# Recognition of a USP8_dimer domain-containing protein by a nanobody

The surface covered by this nanobody was a largely helical face of the USP8_dimer domain-containing protein of Haemonchus placei, where nonpolar side chains lay among lysines and acidic residues. The 122-residue binder met it with all three CDR loops and part of its framework. All structures and binding outcomes described here came from computation, not measurement.

Target sequence, possibly one domain of the full protein: MDDRVEDNMAFIMNVGERMSALMALGKPQKVSNTVPIVRYYRSMIEVHRMALSYLKNQDLERALVLLIRFCSFTIEELPKHHEFNTFAGEEKRTVFALLKPALDRAENLKKLLKAKFEVEAEEVRNYNAARQAKLEARRAQSGQAAERPTSIAASGEANVVNIV

Starting nanobody: QVQLVESGGGSVQPGGSLRLSCVVSGYSVSDYWNGWFRQVPGKGLEWVSGIENSGGDTYYADSVKGRFTISQDNAKNTVYLQMNSLKPEDTAMYYCAAIGLYSDDDFIRYYWGKGTQVTVSS

Structure prediction before any mutation:
């Protein structure tokens, strides 16, 4: 017998799905030759600065997303711009000088967030297991007045006070 | 397991030539953006050259255009930097880098060499 008490079960995306969603949010837009490349470089410098600001404020997810966007746009999109080989402005040197520190920081954030997500997933699993045991105990109790399947919840034998 | 072995650095007189090599095992260079960076002690990292994956288009910093040539040999899984007409200002530690951004569980996959010293002096 289904009832709406199960509607209160907690939900969390699994760790792999959460990590993949961060990568998708970090995917850069395609570079356009109609925009001067210097504007892209200045934008990337600002994206990097914003990422460090989020990191300072302990917003690790947003910091990681922006670092991924900075790195991926710089490596995969900027070289496709028709001005890439002719532009010699200092902004180009600045962006490429930031690349290795940004990659190192993104890797560290990835490890931290993966560990955090693993803890959160375990907490949700523990919450849901306790909730399910409580629901099965309630079903066993209310089903005493009617014939029921053999699927009686064994949680009534739990070593918790509320079973007594 | 991944290995990235740089070689070919050394001392040379102005106007001389050197060829740097970056031999890779554990991944295919054709799947990665490959590049060279350099650093003079006390100064920031400077990008030198890059080549798109699969040995595509090549890119150069203005300071090395016409003098340096990046290439890769997919069969040998090796990235090269041919450095001609060397100048004293080319003196630096040179680093090979490989960067890939498409992996199922890795957002960013990258490898950096330990560097090889290039010294240009009379």
């Amino acid at each position: 017998m289904d009832d709406r008490v199960e509607d209160n079960m907690a939900f969390i995306m699994n760790v792999g799905e959460r990590m993949s969603a961060l990568m998708a949010l970090g995917k850069p837009q395609k570079v356009s030759n109609t925009v001067p490349i210097v504007r892209y470089y200045r934008s990337m410098i600002e994206v990097h600065r914003m990422a460090l600001s989020y990191l300072k404020n302990q917003d690790l997810e947003r910091a990681l997303v922006l670092l991924i966007r900075f790195c991926s746009f710089t490596i995969e999109e900027l070289p496709k711009h028709h001005e890439f080989n002719t532009f010699a402005g200092e902004e180009k040197r600045t962006v490429f000088a930031l690349l290795k520190p940004a990659l190192d920081r993104a890797e560290n954030l990835k490890k931290l967030l993966k560990a955090k997500f693993e803890v959160e997933a375990e907490e949700v699993r523990n919450y849901n297991a306790a909730r399910q045991a409580k629901l099965e105990a309630r079903r066993a109790q209310s089903g005493q007045a009617a014939e029921r399947p053999t699927s009686i919840a064994a949680s009534g034998e739990a070593n918790v006070v509320n079973i007594v | 397991q991944v290995q990235l072995v740089e070689s070919g650095g050394g001392s040379v007189q102005p106007g001389g030539s050197l060829r740097l090599s970056c031999v890779v095992s554990g991944y295919s260079v054709s799947d990665y953006w490959n590049g060279w960076f350099r650093q003079v002690p006390g100064k920031g990292l400077e990008w030198v050259s890059g080549i798109e994956n699969s040995g595509g288009d090549t890119y150069y910093a203005d300071s090395v255009k016409g003098r340096f040539t990046i290439s890769q040999d997919n069969a040998k899984n090796t990235v090269y930097l041919q450095m001609n007409s060397l100048k004293p200002e080319d003196t630096a530690m040179y680093y090979c880098a490989a960067i890939g951004l498409y992996s199922d569980d890795d957002f960013i996959r990258y490898y950096w060499g330990k560097g090889t010293q290039v010294t240009v002096s009379s």

Residues are numbered sequentially along each chain, without an antibody numbering scheme. Each variant carried one replacement in the binder and was compared with the incumbent, the best design up to that point.

## Aromatic contacts of the three loops

The first variant, W33→N, altered a CDR1 tryptophan that rested against target I75. Predicted binding was far weaker, and no reliable placement on the target emerged. Asparagine is small and polar, and probably could not replace the broad nonpolar surface that the indole offered to the isoleucine.

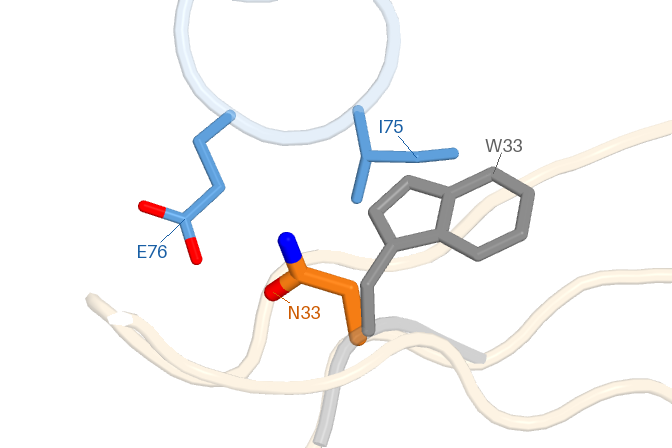
W33→N near target I75 and E76, with the variant laid onto the earlier pose; in the close-ups the old side chain is gray, the new one orange and target residues blue. The close-ups each come from a single predicted structure, whose polar contacts are dashed; the description keeps to bonds found in a majority of the models.

In CDR3, F107 lay against target M23 and I68. The replacement F107→I was strongly disfavored by the calculation, which left the binding geometry uncertain. Both residues are hydrophobic, so the likely requirement was the reach and flat shape of the ring, which a shorter, branched side chain lacks.

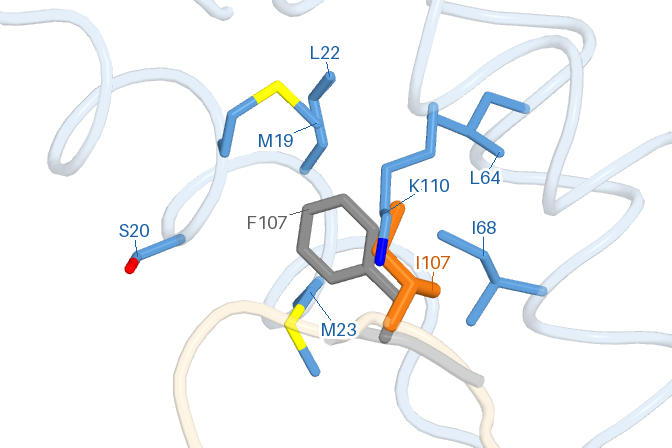
F107→I among target M19, S20, L22, M23, L64, I68 and K110.

Y59→V changed the CDR2 tyrosine that touched target P79 and F84. It was predicted to impair binding severely, and the complex could not be modelled with confidence. Aromatic rings stack well against proline and phenylalanine, whereas valine was probably too short to cover this pair.

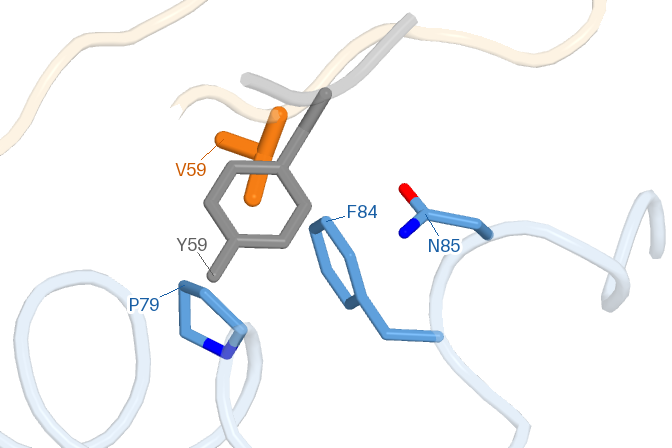
Y59→V beside target P79, F84 and N85.

## The helices around target I75 and L103

Binder I108, in CDR3, sat against target I68, C71 and L103. The replacement I108→L was predicted to be beneficial, and this variant became the incumbent. Leucine kept I68 and L103 but in this model no longer touched C71, so the contacts alone did not explain the gain. Branching one carbon farther from the backbone may have given a more comfortable fit between the helices.

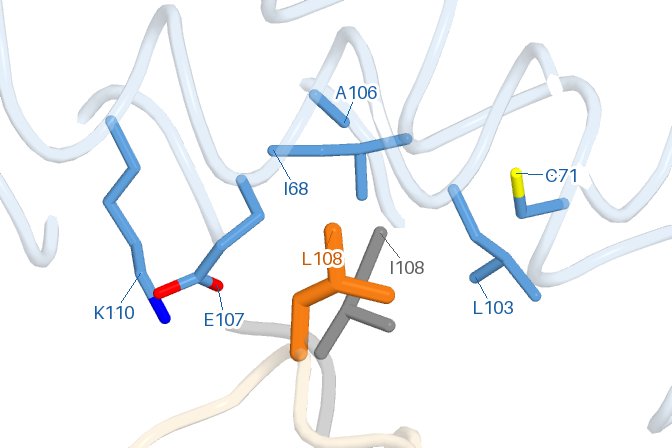
I108→L with target I68, C71, L103, A106, E107 and K110.

W33→S put a small hydroxyl-bearing residue in place of the indole on target I75. The variant was expected to be a much weaker binder and had no dependable pose. As with asparagine, the loss of a large nonpolar cover for I75 was a plausible cause.

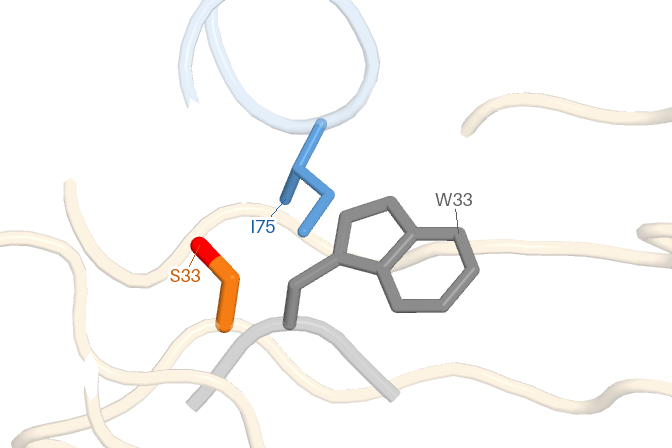
W33→S next to target I75.

Toward the end of CDR3, Y110 touched target L103, D104 and E107, and formed hydrogen bonds to the backbone of L103 and D104 and to the D104 side chain. With Y110→S, predicted binding was stronger, and the serine was carried forward. It retained only the contact with L103. Elsewhere, the backbone of binder F107 gained a hydrogen bond to target K110, while binder Y102 lost contact with target E76. Removing the bulky ring may have let the loop settle differently, and the tyrosine's hydrogen bonds may have been worth little, since they form in competition with water.

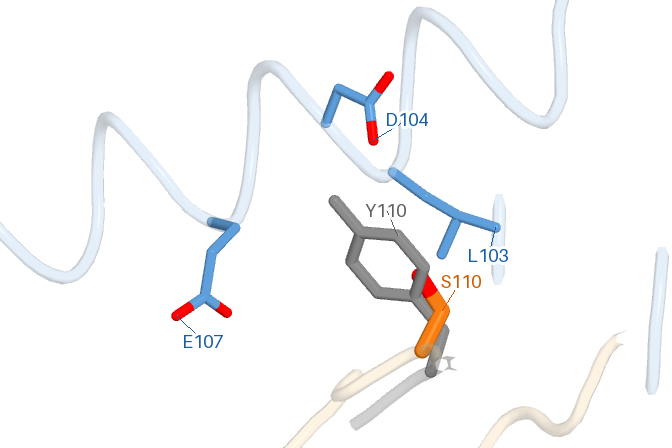
Y110→S beside target L103, D104 and E107.

At the other end of CDR3, I99 bridged target I75 and L103. The isomeric replacement I99→L was predicted to be highly deleterious. Leucine still touched both residues, so the identity of the partners offered no explanation. The position may have depended on the exact shape of isoleucine, whose branch next to the backbone also favors an extended chain.

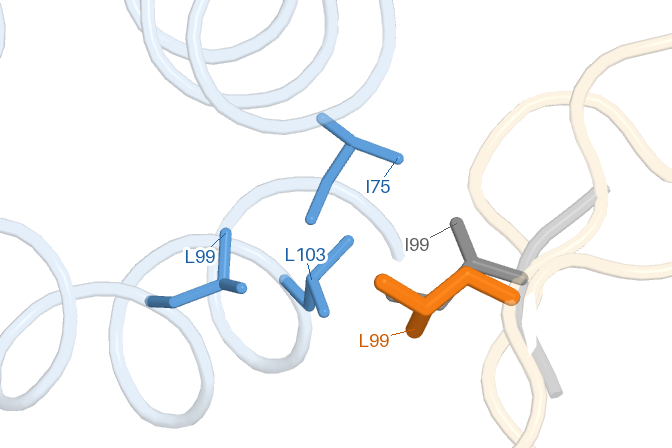
I99→L among target I75, L99 and L103.

W33→T exchanged the tryptophan on target I75 for a short, branched side chain. The calculation disfavored it heavily and found no convincing arrangement of the complex. Threonine's methyl group was apparently no substitute for the ring. All three replacements tried here were both smaller and more polar, so the effects of size and polarity could not be separated.

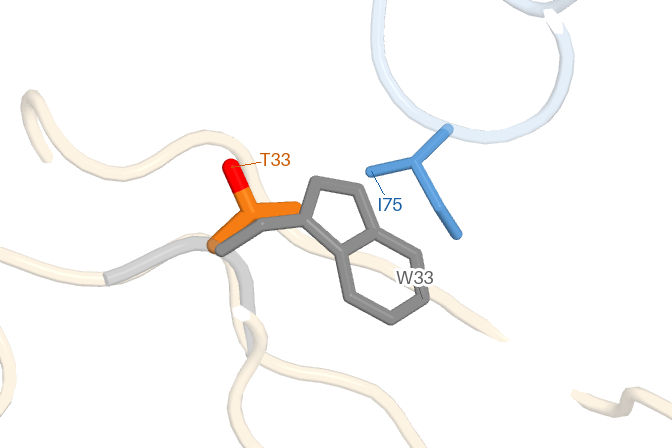
W33→T near target I75, with the variant laid onto the earlier pose.

## The stretch from target I75 to F84

In the incumbent, CDR3 residue L101 leaned on target I75 and E76. L101→D was predicted to weaken binding greatly. The aspartate lost I75 and remained against E76, bringing two negative charges together. Binder Y102 gained a backbone hydrogen bond to E76 and binder F107 reached target S72, but these additions apparently could not offset charge repulsion and the loss of nonpolar packing.

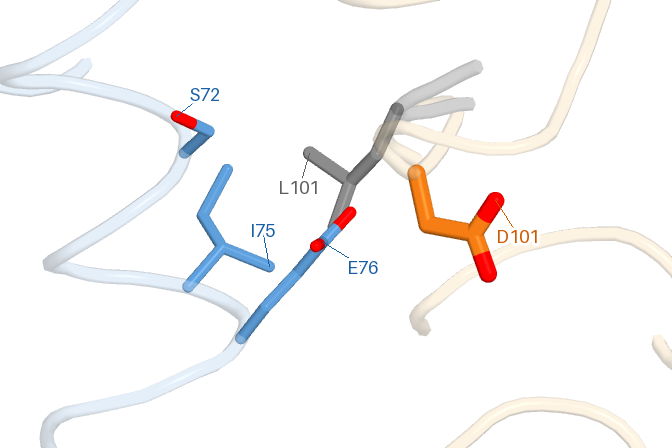
L101→D facing target S72, I75 and E76.

Y59→M placed a flexible, sulfur-containing chain where the tyrosine met target P79 and F84. This replacement was predicted to impair binding. Methionine preserved both contacts, but binder F107 drew away from target M23 and I68, suggesting a shift across the interface. The penalty was milder than that of valine against its own incumbent, consistent with length recovering part of what a rigid ring supplied.

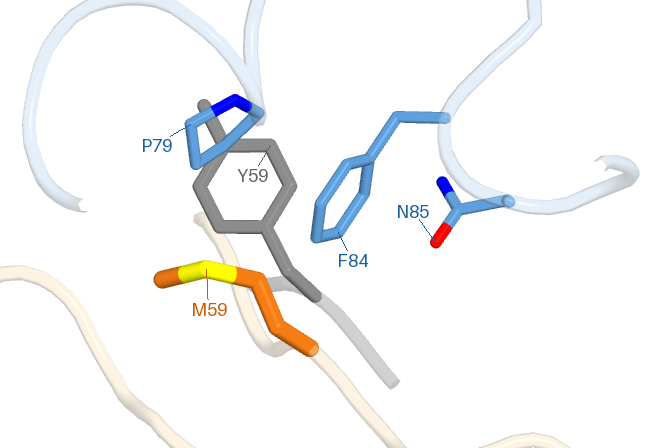
Y59→M beside target P79, F84 and N85.

I99→N introduced an amide at the position spanning target I75 and L103. Predicted binding fell sharply, with no trustworthy model of the bound state. A polar group is costly to bury between aliphatic side chains. Taken with the leucine result, this suggested that the site needed isoleucine's shape as well as its nonpolar character.

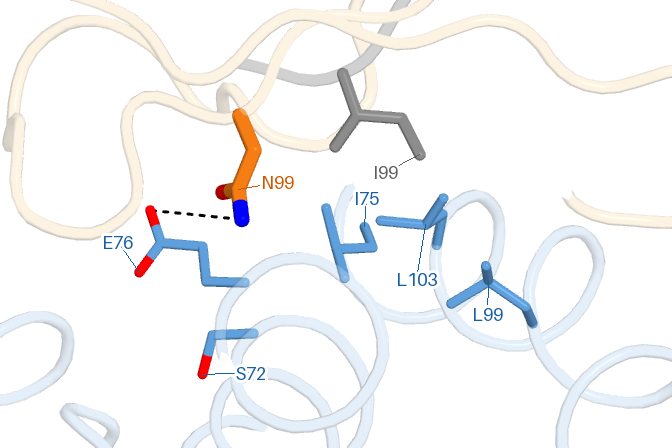
I99→N among target S72, I75, E76, L99 and L103.

## The body of CDR3

Binder D106 formed a salt bridge with target K110. The D106→G variant was expected to be a weaker binder. Glycine only grazed target M23, and the salt bridge was gone, although binder S110 gained a backbone hydrogen bond to target E107. Loss of the charge pair was the likely cost, perhaps compounded by the greater flexibility that glycine gives a loop.

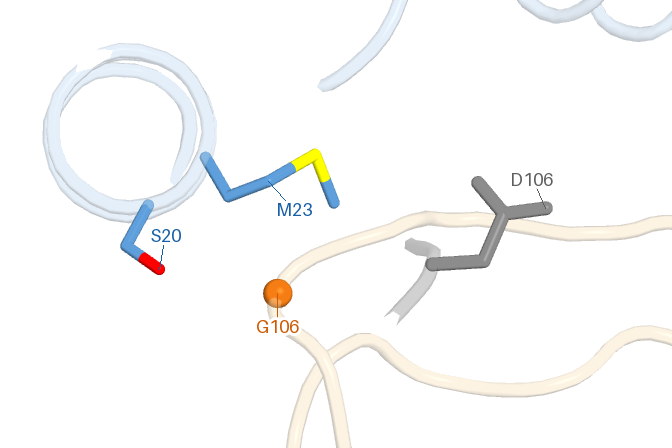
D106→G near target S20 and M23, with the earlier binder laid onto the new pose.

By this stage binder Y102 rested on target M23 and K27. Y102→F, which removed only the hydroxyl, was favored by the calculation and gave a new incumbent. The phenylalanine kept both partners and also reached target P28, I68 and S72. Without a hydroxyl needing water or a hydrogen-bond partner, the ring could probably nestle farther into this mostly nonpolar patch.

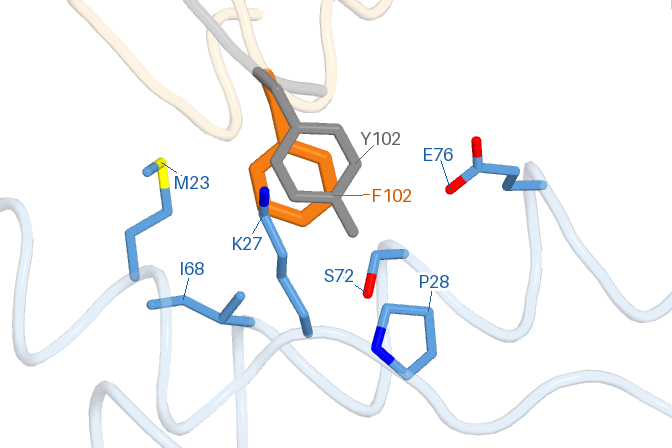
Y102→F with target M23, K27, P28, I68, S72 and E76.

I99→L was then tried in the background containing F102, where the isoleucine still touched target I75 and L103. Once more it was predicted to be strongly deleterious, and this time no credible pose was obtained. The repeated result supported the inference that the position of the branch mattered here.

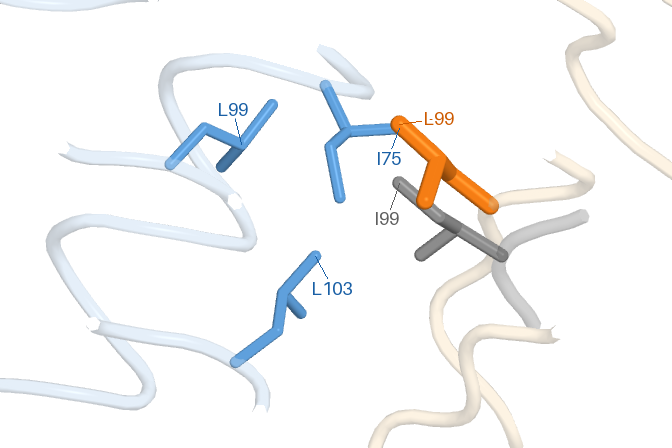
I99→L in the F102 background, with target I75, L99 and L103.

Binder G100 had no consistent contact with the target. Replacing it, G100→R, was predicted to improve binding, and the arginine was retained. It made no persistent target contact either, but binder R109 gained a salt bridge with target E107. The effect was presumably indirect: a side chain at this position may have restricted the loop and helped to orient R109, though the contacts did not establish this.

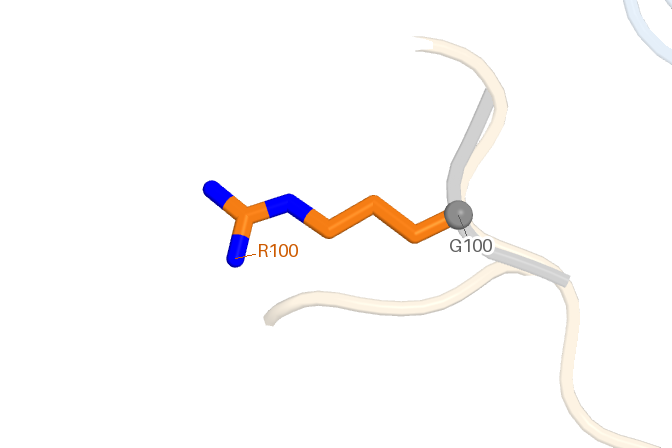
G100→R, with no target residue close enough to be drawn.

## The assembled interface

The best design overall combined I108→L, Y110→S, Y102→F and G100→R, all in CDR3. Its predicted binding was far stronger than that of the starting nanobody, and its interface was modelled with confidence.

Final nanobody: QVQLVESGGGSVQPGGSLRLSCVVSGYSVSDYWNGWFRQVPGKGLEWVSGIENSGGDTYYADSVKGRFTISQDNAKNTVYLQMNSLKPEDTAMYYCAAIRLFSDDDFLRSYWGKGTQVTVSS

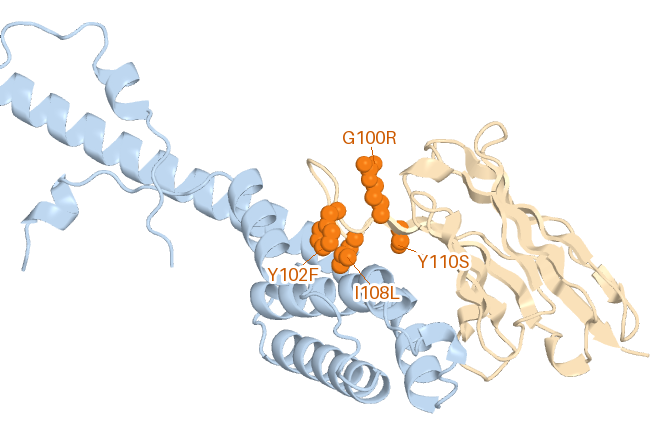
The final complex, with the target pale blue, the binder pale orange and the side chains that differ from the start shown as orange spheres.

## What the target wants from a binder

The predictions favored closely fitted nonpolar cover for target I75 and L103, supplied by binder W33, I99, L101 and L108. Shape was specific to each position: isoleucine was preferred to leucine at 99, and the reverse held at 108. Aromatic rings suited the flanking patches, with binder Y59 on target P79 and F84, and binder F102 and F107 around target M23 and I68.

Charge pairs completed the modelled interface. Binder D106 paired with target K110, and binder R109 with target E107, although R109 also lay near the like charge of K110. The calculation preferred a small serine to tyrosine at binder position 110, and arginine to glycine at 100. Framework contacts, including binder W47 on target F84 and F96, and binder L45 and W112 on target K100, persisted but were never tested by replacement.

The predictions argued against small polar residues at binder positions 33 and 99, aliphatic substitutes for the rings at 59 and 107, an acid at 101 facing target E76, and removal of the aspartate that paired with target K110.